# Mutating a minibinder against an HTH cro/C1-type domain-containing protein

Target sequence: MKDDARKRARRRLDERLRGLQPAEGFRAPPKGWVRALRDALGMTGAQLGSRMGIRPQTVEAIEKSEASGTIQLSTLRRAAEALNCTLVYALVPNTSLEAAVDERARKIATRELQRVAHTMRLEAQGTDDGDLEARVQAYIRNQLSERDLWSEK

Starting binder: NHIVIFIIIPNPDTIKGMSDEDREELRRLSSRLREAAARGGDDEDEIFRLAVAALRVFQRYLERQ

Predicted structure:
């Protein structure tokens, strides 16, 4: 029951985030959004500063901190509001949340199957058919605990 | 492997040098955003979709500059 709810939440987030993929298509402008927006509105740094209650050189510092990724989110939101804009943001996985979970599960399964295969070689069993993918999926379905998914680095 | 994206959605009507087509699209998206927000925020997915659409219009504008 809880596992099904978690899976549905992953799917809902992946659906919502699909419009932002590939994330490279949403890369910020070279000098940042604040600079791009005030230029588009015809607003000078001094005018933006006046609307924010700060000096023009502080506006320049804010624009540089956005471009370098060190800006506080609250500062970016205040700048957006002074530009008559609304700040919206998201954390976007490179592929998807489902792919990230699958990749982690497959890494664990492969490691454990390699450990077991070494042990079984000593018992001289019949040959493995070589379909590693099917064995990985069976391990994930039948043996992998949800609590172990992220417990090991 | 997470990428943080900051999306700043401009309010309509004041953007210089924007085509009439793009400006009208932003007006429509802004109106729909206001309507969705007025319903008390129960349409979070719709609000997010509209925000992404507005960002796409602004990116198109920036590419033409």
């Amino acid at each position: 029951m809880k596992d099904d709810a978690r899976k549905r939440a992953r799917r809902r987030l992946d659906e919502r985030l699909r419009g932002l993929q590939p994330a490279e298509g949403f890369r910020a402008p070279p000098k940042g959004w604040v600079r791009a927006l005030r230029d588009a509105l015809g607003m000078t740094g001094a005018q933006l500063g006046s609307r924010m209650g700060i000096r023009p050189q502080t506006v320049e510092a804010i624009e540089k901190s956005e471009a370098s990724g060190t800006i506080q989110l609250s500062t970016l939101r205040r700048a957006a509001e002074a530009l008559n804009c609304t700040l919206v943001y998201a954390l976007v996985p490179n592929t998807s949340l489902e792919a990230a979970v699958d990749e982690r599960a497959r890494k664990i399964a492969t490691r454990e199957l390699q450990r077991v295969a070494h042990t079984m070689r000593l018992e001289a069993q019949g040959t493995d058919d070589g379909d590693l993918e099917a064995r990985v999926q069976a391990y994930i379905r039948n043996q992998l605990s949800e609590r172990d998914l992220w417990s090991e680095k | 492997n997470h990428i943080v994206i900051f999306i700043i959605i401009p309010n309509p009507d004041t953007i210089k040098g924007m085509s009439d087509e793009d400006r009208e699209e932003l007006r429509r998206l802004s109106s729909r955003l206001r309507e969705a927000a007025a319903r008390g925020g129960d349409d979070e997915d719709e609000i997010f979709r509209l925000a992404v659409a507005a960002l796409r219009v602004f990116q198109r504008y920036l590419e033409r500059q």

All structures and outcomes described here were computed, and none was measured experimentally.

## Round 1: Asn1Asp/Ile7Leu/Ile8Val/Ile9Pro

The binder's Asn1 made a backbone hydrogen bond to target Asn94. In its first strand, Ile7 lay against target Val88, Ile8 met target Trp33, Leu37 and Cys85, and Ile9 made only glancing contact. In this binder, the mutations did not appreciably alter predicted binding, so the starting design remained the parent sequence, the best so far.

Leu7 took over Ile8's hydrophobic partners, while Val8 paired its backbone with target Thr86. The strand apparently shifted, trading one set of contacts for another.

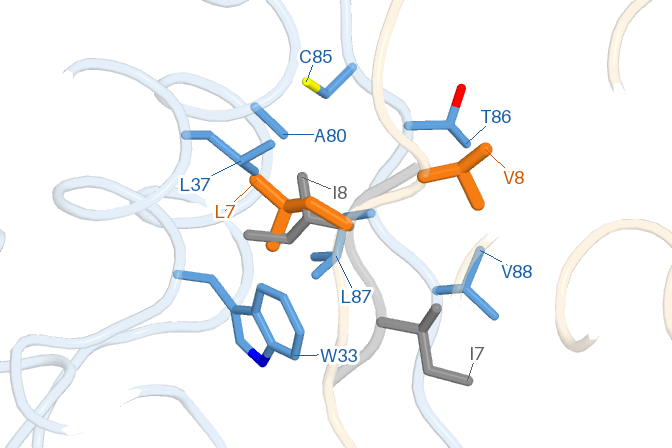
Ile7Leu/Ile8Val near target Trp33, Leu37 and Thr86, with old side chains gray, new ones orange and target residues blue. Only one of the repeated predictions is pictured each time, with dashes for its possible hydrogen bonds; a bond that most other predictions lack is treated as absent in the text.

## Round 2: Ile5Val/Ile9Leu/Phe48Leu/Leu62Phe

Binder Ile5 and Ile9 only grazed the target. In the second helix, Phe48 covered target Arg16, Leu20 and Ala90, and Leu62 met target Trp33 and Ala36. Following these mutations, the binder was predicted to bind more weakly, and the parent stayed.

Val5 gained target Leu20 and Tyr89, and Phe62 added target Pro29, but Leu48 kept only Arg16. Losing the broad ring at 48 may have outweighed those gains.

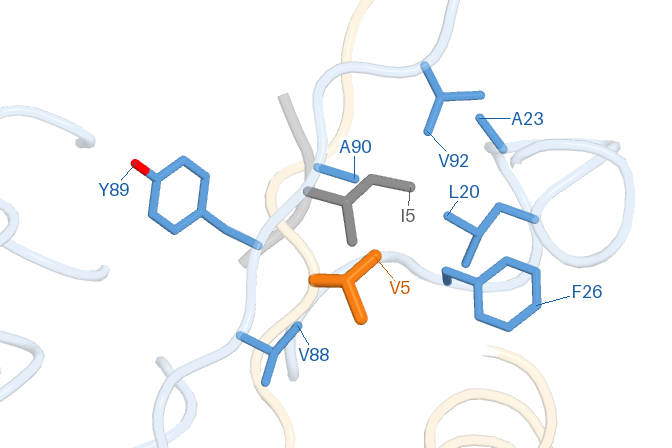
Ile5Val beside target Leu20, Phe26 and Tyr89.

## Round 3: Val4Glu/Ile8Asp

Binder Val4 brushed target Ala90, while Ile8 sat among target Trp33, Leu37 and Cys85. The Val4Glu/Ile8Asp variant showed poorer predicted binding and was dropped.

Glu4 reached target Phe26, but Asp8 lost the hydrophobic contacts, and binder Glu44 lost its salt bridge to target Arg16. Carboxylates are costly to remove from water, so they probably suited this greasy surface poorly.

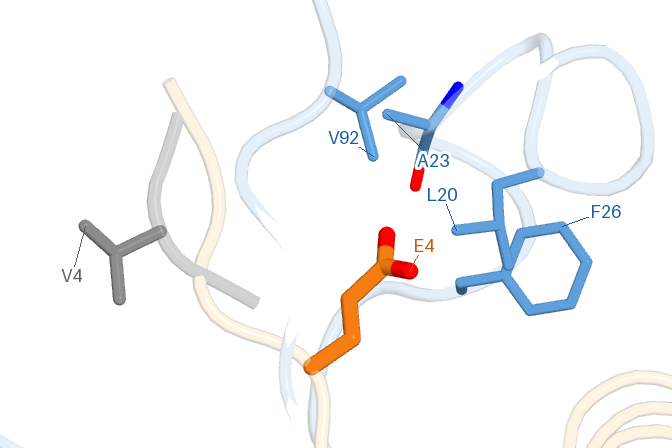
Val4Glu near target Ala23 and Phe26, with the old binder overlaid on the new pose.

## Round 4: Asn1Met/Gln59Val

Binder Asn1 held target Asn94 through its backbone, and Gln59 hydrogen-bonded to target Gly25 while resting on target Phe26. After Asn1Met/Gln59Val, the predicted affinity was about the same, leaving the parent in place.

Met1 added contacts with target Leu91, Val92 and Pro93, whereas the short Val59 hardly reached its neighbors. Gain and loss may have cancelled.

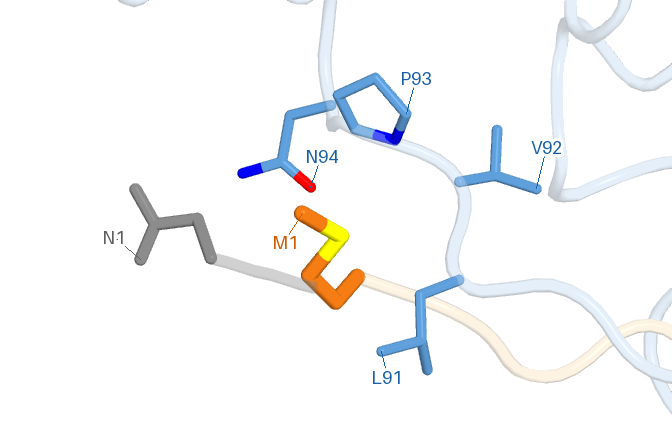
Asn1Met beside target Leu91 to Asn94, with the old binder superposed on the new pose.

## Round 5: Ile8Met/Lys16Glu/Phe48Glu/Gln59Ser

Alongside mutations at binder Ile8, Phe48 and Gln59, this round changed Lys16, a loop residue that shared a backbone hydrogen bond with target Ala40 and touched target Gly42. Together, the mutations sharply reduced predicted binding and were discarded.

The complex could not be modelled reliably. A charge replacing Phe48 against target Leu20 and Ala90 is a plausible cause, though any of the four could have contributed.

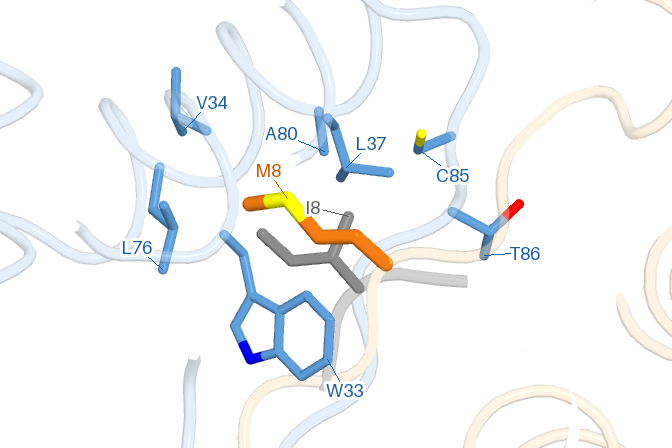
Ile8Met with target Trp33, Leu37 and Cys85.

## Round 6: Asn11Thr/Lys16Pro/Val52Ala/Arg56Met

Binder Asn11 had no lasting partner, Lys16 bonded to target Ala40, Val52 met target Leu20 and Phe26, and Arg56 also leaned on Phe26. Following these mutations, the binder was predicted to bind far more weakly, and the parent was retained.

No trustworthy pose emerged. Proline lacks a backbone NH and constrains a loop, while alanine fills less space than valine, so two contact sites may have suffered at once.

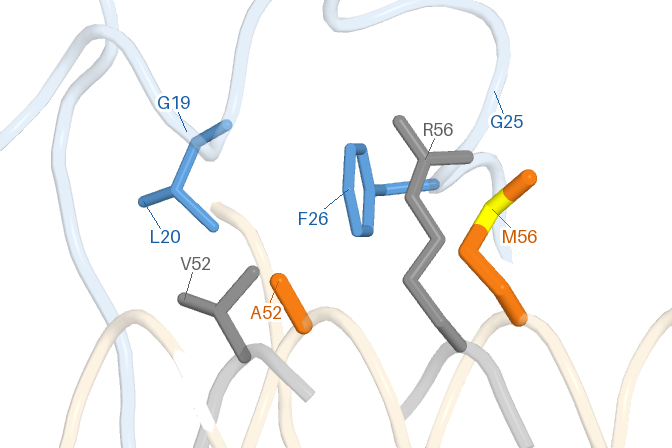
Val52Ala/Arg56Met near target Gly19, Leu20 and Phe26.

## Round 7: Phe6Met/Ile7Arg

These binder strand residues touched target Leu76 and Val88, respectively. The Phe6Met/Ile7Arg variant showed poorer modelled binding and was set aside.

Both new side chains merely skimmed the target, and the Glu44 salt bridge to target Arg16 disappeared. The strand probably needed firm hydrophobic anchors, which flexible methionine and charged arginine did not supply together.

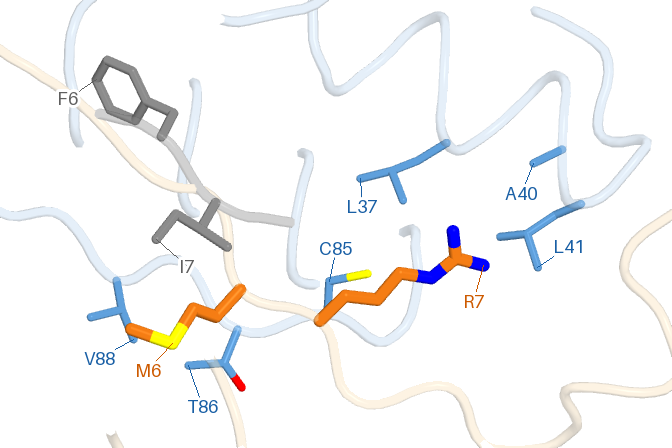
Phe6Met/Ile7Arg near target Cys85, Thr86 and Val88, with the old binder laid over the new pose.

## Round 8: Asn11Ala/Val57Ile

Neither binder Asn11, in the loop, nor Val57, in the second helix, contacted the target consistently. After Asn11Ala/Val57Ile, the computed affinity was lower, so neither was kept.

Ala11 only brushed target Leu41, and Ile57 stayed out of contact. The contacts did not explain the loss.

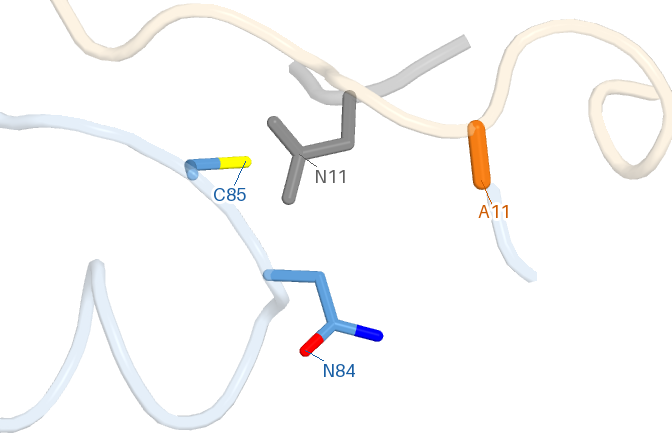
Asn11Ala near target Asn84 and Cys85.

## Round 9: Asn1Asp/Ile7Leu/Ile8Val/Thr14Ala

Three mutations from round 1 returned, joined by one at binder Thr14, which grazed target Ala40 and Leu41. In this binder, they left predicted binding essentially unchanged, and the parent stood.

Asp1 kept the bond to target Asn94, as expected for a backbone interaction. Leu7 and Val8 made only light contact this time, suggesting that the strand tolerated conservative swaps without settling into one arrangement.

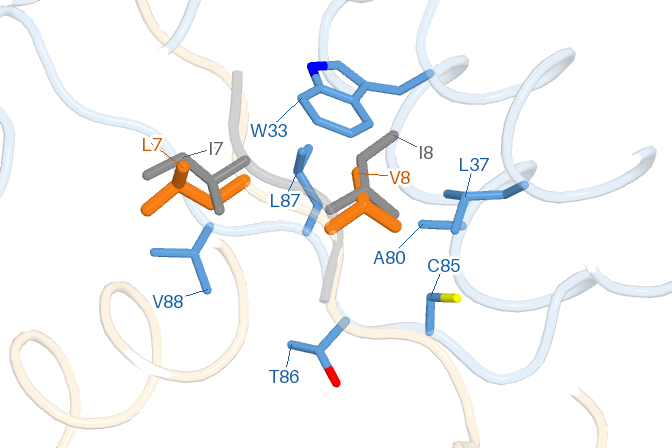
Ile7Leu/Ile8Val beside target Cys85 to Val88.

## Round 10: Ile8Val/Leu55Glu/Phe58Tyr/Gln59Gly

Besides binder Ile8 and Gln59, this round changed Leu55, which met target Phe26 and Trp33, and Phe58, which covered target Trp33, Leu37 and Ala40. Following the mutations, the binder was expected to bind much more weakly, and the variant was abandoned.

Its placement was too uncertain to read contacts. Ile8Val had been tolerated twice, so suspicion fell on the helix: a charge beside aromatic rings, a hydroxyl against a hydrophobic patch, and a helix-weakening glycine.

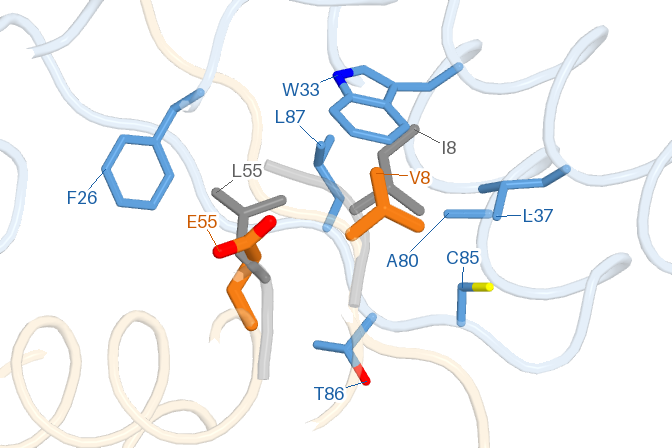
Ile8Val/Leu55Glu with target Phe26, Trp33 and Leu37.

## Round 11: Asn11Gln/Glu44Ile

Binder Asn11 lacked a regular partner, while Glu44 formed a salt bridge with target Arg16. The Asn11Gln/Glu44Ile variant showed poorer predicted binding and was not kept.

Gln11 grazed target Asn84, and Ile44 scarcely reached Arg16. Losing the charge pair was the likeliest reason.

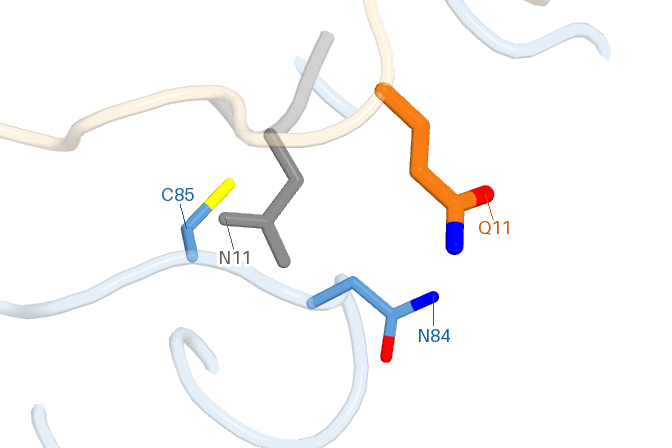
Asn11Gln next to target Asn84 and Cys85.

## Round 12: Tyr61His/Leu62Glu

Near the binder's C-terminus, Tyr61 rested on target Ala40, and Leu62 on target Trp33 and Ala36. After Tyr61His/Leu62Glu, the predicted affinity was far lower, and the parent remained.

No dependable pose was found. Both replacements were more polar, which probably undermined the helix's cover over this nonpolar patch.

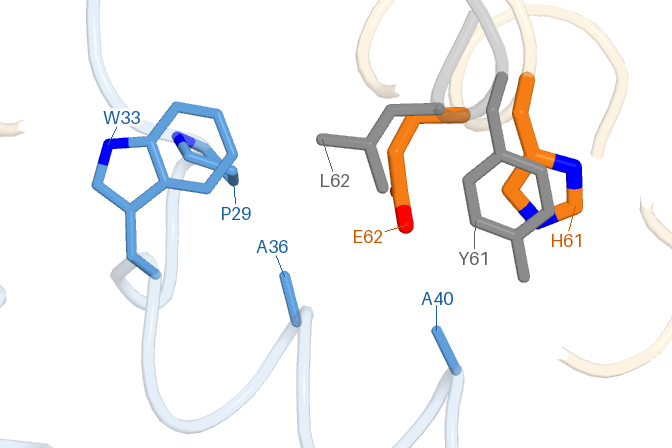
Tyr61His/Leu62Glu near target Trp33, Ala36 and Ala40.

## Round 13: Pro10Leu/Gln59Met

Binder Pro10 lightly touched target Asn84 and Cys85, and Gln59 engaged target Gly25 and Phe26. In this binder, Pro10Leu/Gln59Met boosted predicted binding, and the variant became the parent sequence.

Met59 gave up the hydrogen bond to Gly25 but lay against both target Phe26 and Trp33; its long, nonpolar side chain probably suited those rings. Leu10 made little contact, though removing proline may have freed the backbone at the strand's end.

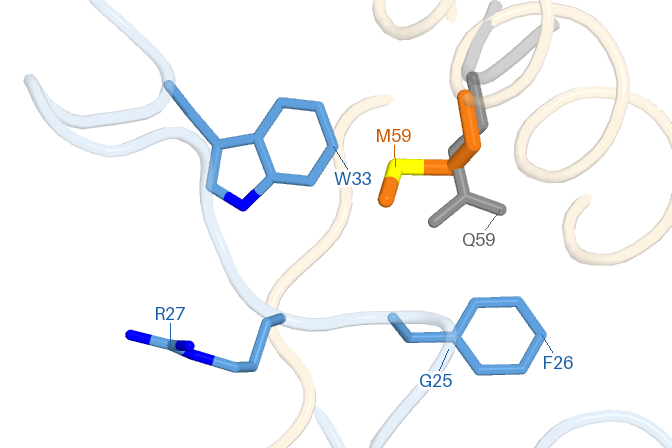
Gln59Met beside target Gly25, Phe26 and Trp33.

## Round 14: Asn11His/Phe58His

In the new parent, binder Asn11 brushed target Asn84, and Phe58 still covered target Trp33, Leu37 and Ala40. Following Asn11His/Phe58His, the binder was predicted to bind far more weakly, so both were dropped.

His11 behaved much like asparagine, but His58 kept only a faint contact with Leu37. A smaller, polar ring apparently could not replace phenylalanine on this patch.

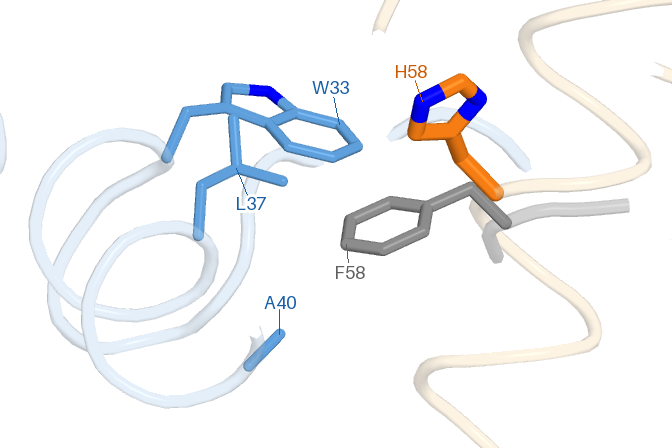
Phe58His against target Trp33, Leu37 and Ala40.

## Round 15: Ile3Leu/Ile8Val/Asn11Asp/Leu55Asn

Binder Ile3 now touched target Leu91, and Ile8 paired with target Thr86 while contacting target Val88. Asn11 grazed target Asn84, and Leu55 met target Phe26 and Trp33. This variant showed better predicted binding, and all four mutations entered the parent sequence.

Leu3 added target Tyr89, Val8 kept the backbone pairing, and binder Ile7 and Ile9 gained contacts with target Leu76, Leu41 and Cys85. Asp11 and Asn55 made little contact, and binder Arg56 lost its hold. A better-seated strand may have outweighed the helix's losses, and a hydrophobic residue at 55 was evidently dispensable.

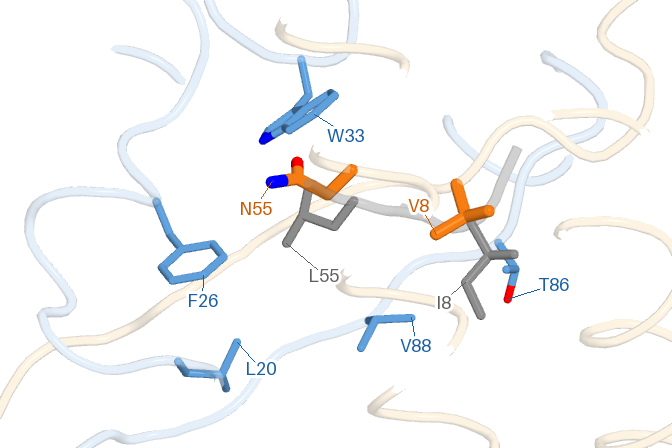
Ile8Val/Leu55Asn with target Phe26, Trp33, Thr86 and Val88.

## Round 16: Asp11Ser/Phe48Trp

Binder Asp11 lay loosely by target Asn84, and Phe48 contacted target Arg16, Leu20, Val88 and Ala90. After Asp11Ser/Phe48Trp, the modelled affinity was lower, and the parent was unchanged.

Ser11 hydrogen-bonded to Asn84, and Trp48 kept all four partners while bonding to the Arg16 backbone. However, binder Ile9 lost target Leu41, and Leu10 lost its packing against Asn84. The new bonds may have come at the expense of the strand's fit.

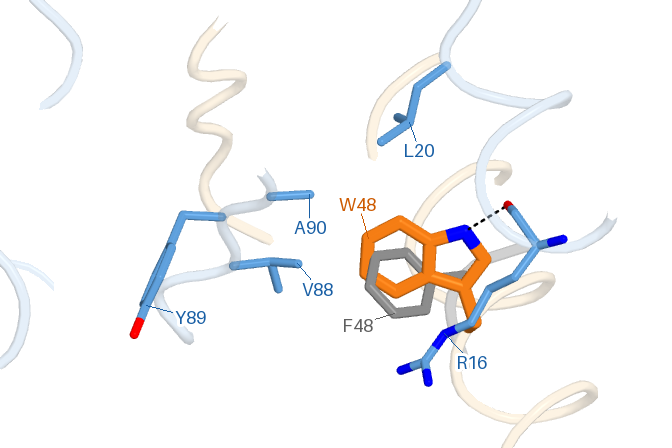
Phe48Trp among target Arg16, Leu20, Val88 and Ala90.

## Round 17: Val52Ile/Leu62Phe

Binder Val52 touched target Leu20 and Phe26, and Leu62 now touched target Pro29 and Ala36. In this binder, Val52Ile/Leu62Phe improved predicted binding, and both were carried forward.

Ile52 extended to target Gly19 and Phe62 to target Pro30, each keeping its earlier partners. Slightly larger hydrophobic side chains probably filled spare room. Leu62Phe had also appeared in round 2, so that loss may have come from its companions.

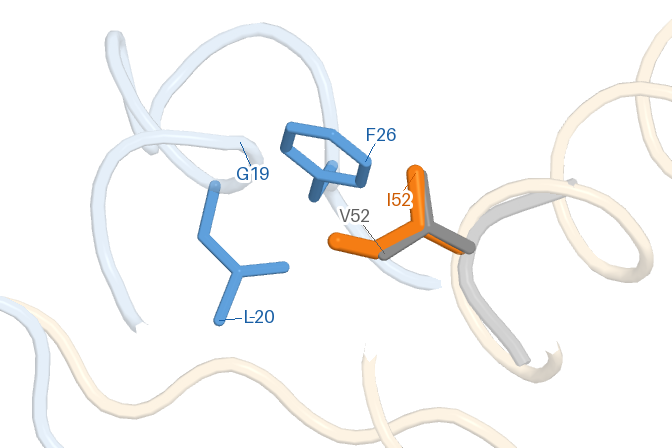
Val52Ile against target Gly19, Leu20 and Phe26.

## Round 18: Asn1Gln/Met59Gln

Binder Asn1 still made its backbone bond to target Asn94, and Met59 rested on target Trp33. Following Asn1Gln/Met59Gln, the binder was predicted to bind much more weakly, and the parent was kept.

Both contacts survived, but binder Ile7 lost target Leu76, and Phe48 lost target Ala90. Position 1 had tolerated other residues, so the return to polar glutamine at 59 was the likelier cause, although the contacts did not explain so large a drop.

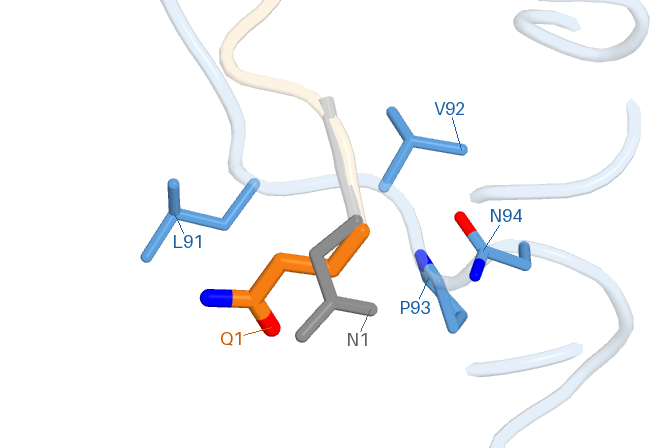
Asn1Gln beside target Val92, Pro93 and Asn94.

## Round 19: Leu3Ala/Leu10Tyr/Glu44Trp/Asn55Thr

Binder Leu3 met target Tyr89, and Leu10 lay along target Asn84 to Thr86, with a backbone bond to Asn84. Glu44 paired with target Arg16, while Asn55 skimmed target Phe26 and Trp33. This variant showed far poorer predicted binding and was discarded.

Ala3 lost Tyr89, Tyr10 lost the backbone bond, and Trp44 could not form a salt bridge. Thr55 packed better, but probably could not offset losses at both ends of the strand and at Arg16.

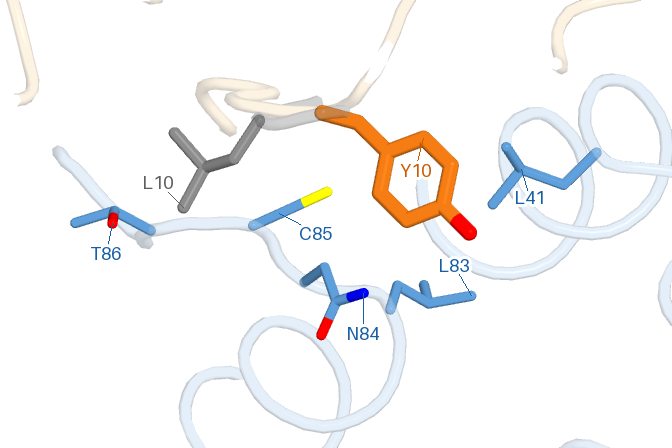
Leu10Tyr near target Asn84, Cys85 and Thr86.

## The best design and what the target wants

The best design came from round 17 and carried Ile3Leu/Ile8Val/Pro10Leu/Asn11Asp/Val52Ile/Leu55Asn/Gln59Met/Leu62Phe. It was predicted to bind far better than the starting binder, with a confidently modelled interface.

Final sequence: NHLVIFIVILDPDTIKGMSDEDREELRRLSSRLREAAARGGDDEDEIFRLAIAANRVFMRYFERQ

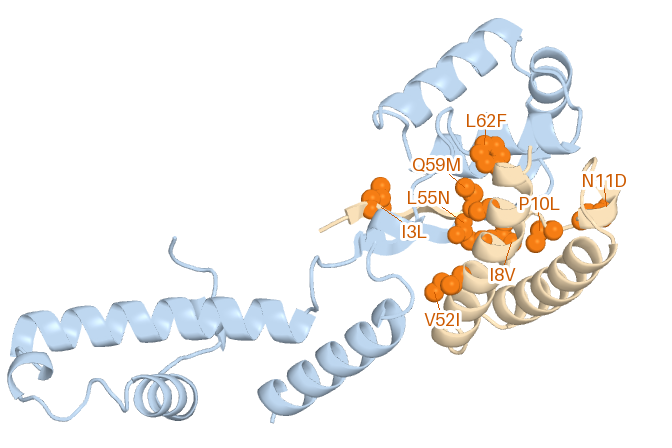
The whole final complex, with the target pale blue, the binder pale orange and side chains that differ from the start as orange spheres.

The predictions favored a binder strand running along the target's strand, with backbone hydrogen bonds from binder positions 2, 4, 6, 8 and 10 to target Val92, Ala90, Val88, Thr86 and Asn84. They favored hydrophobic side chains along it, notably Phe6 against target Leu20, Phe26 and Val88, and Ile7 among target Trp33, Leu37, Leu76 and Leu87.

On the binder's helix, they favored acidic residues at 44 and 45 facing target Arg16, followed by a nonpolar face: Phe48 and Ile52 around target Leu20, Phe58 and Met59 on target Trp33, Tyr61 on target Ala40, and Phe62 by target Pro29 and Pro30. Binder position 1 was permissive, and 55 accepted a neutral polar residue.

The predictions disfavored variants that placed charges on the hydrophobic strand or helix face, put polar residues at 58 or 62, removed the acid at 44, or replaced Phe48 or Lys16. Because mutations always came in groups, these preferences remain inferences rather than isolated effects.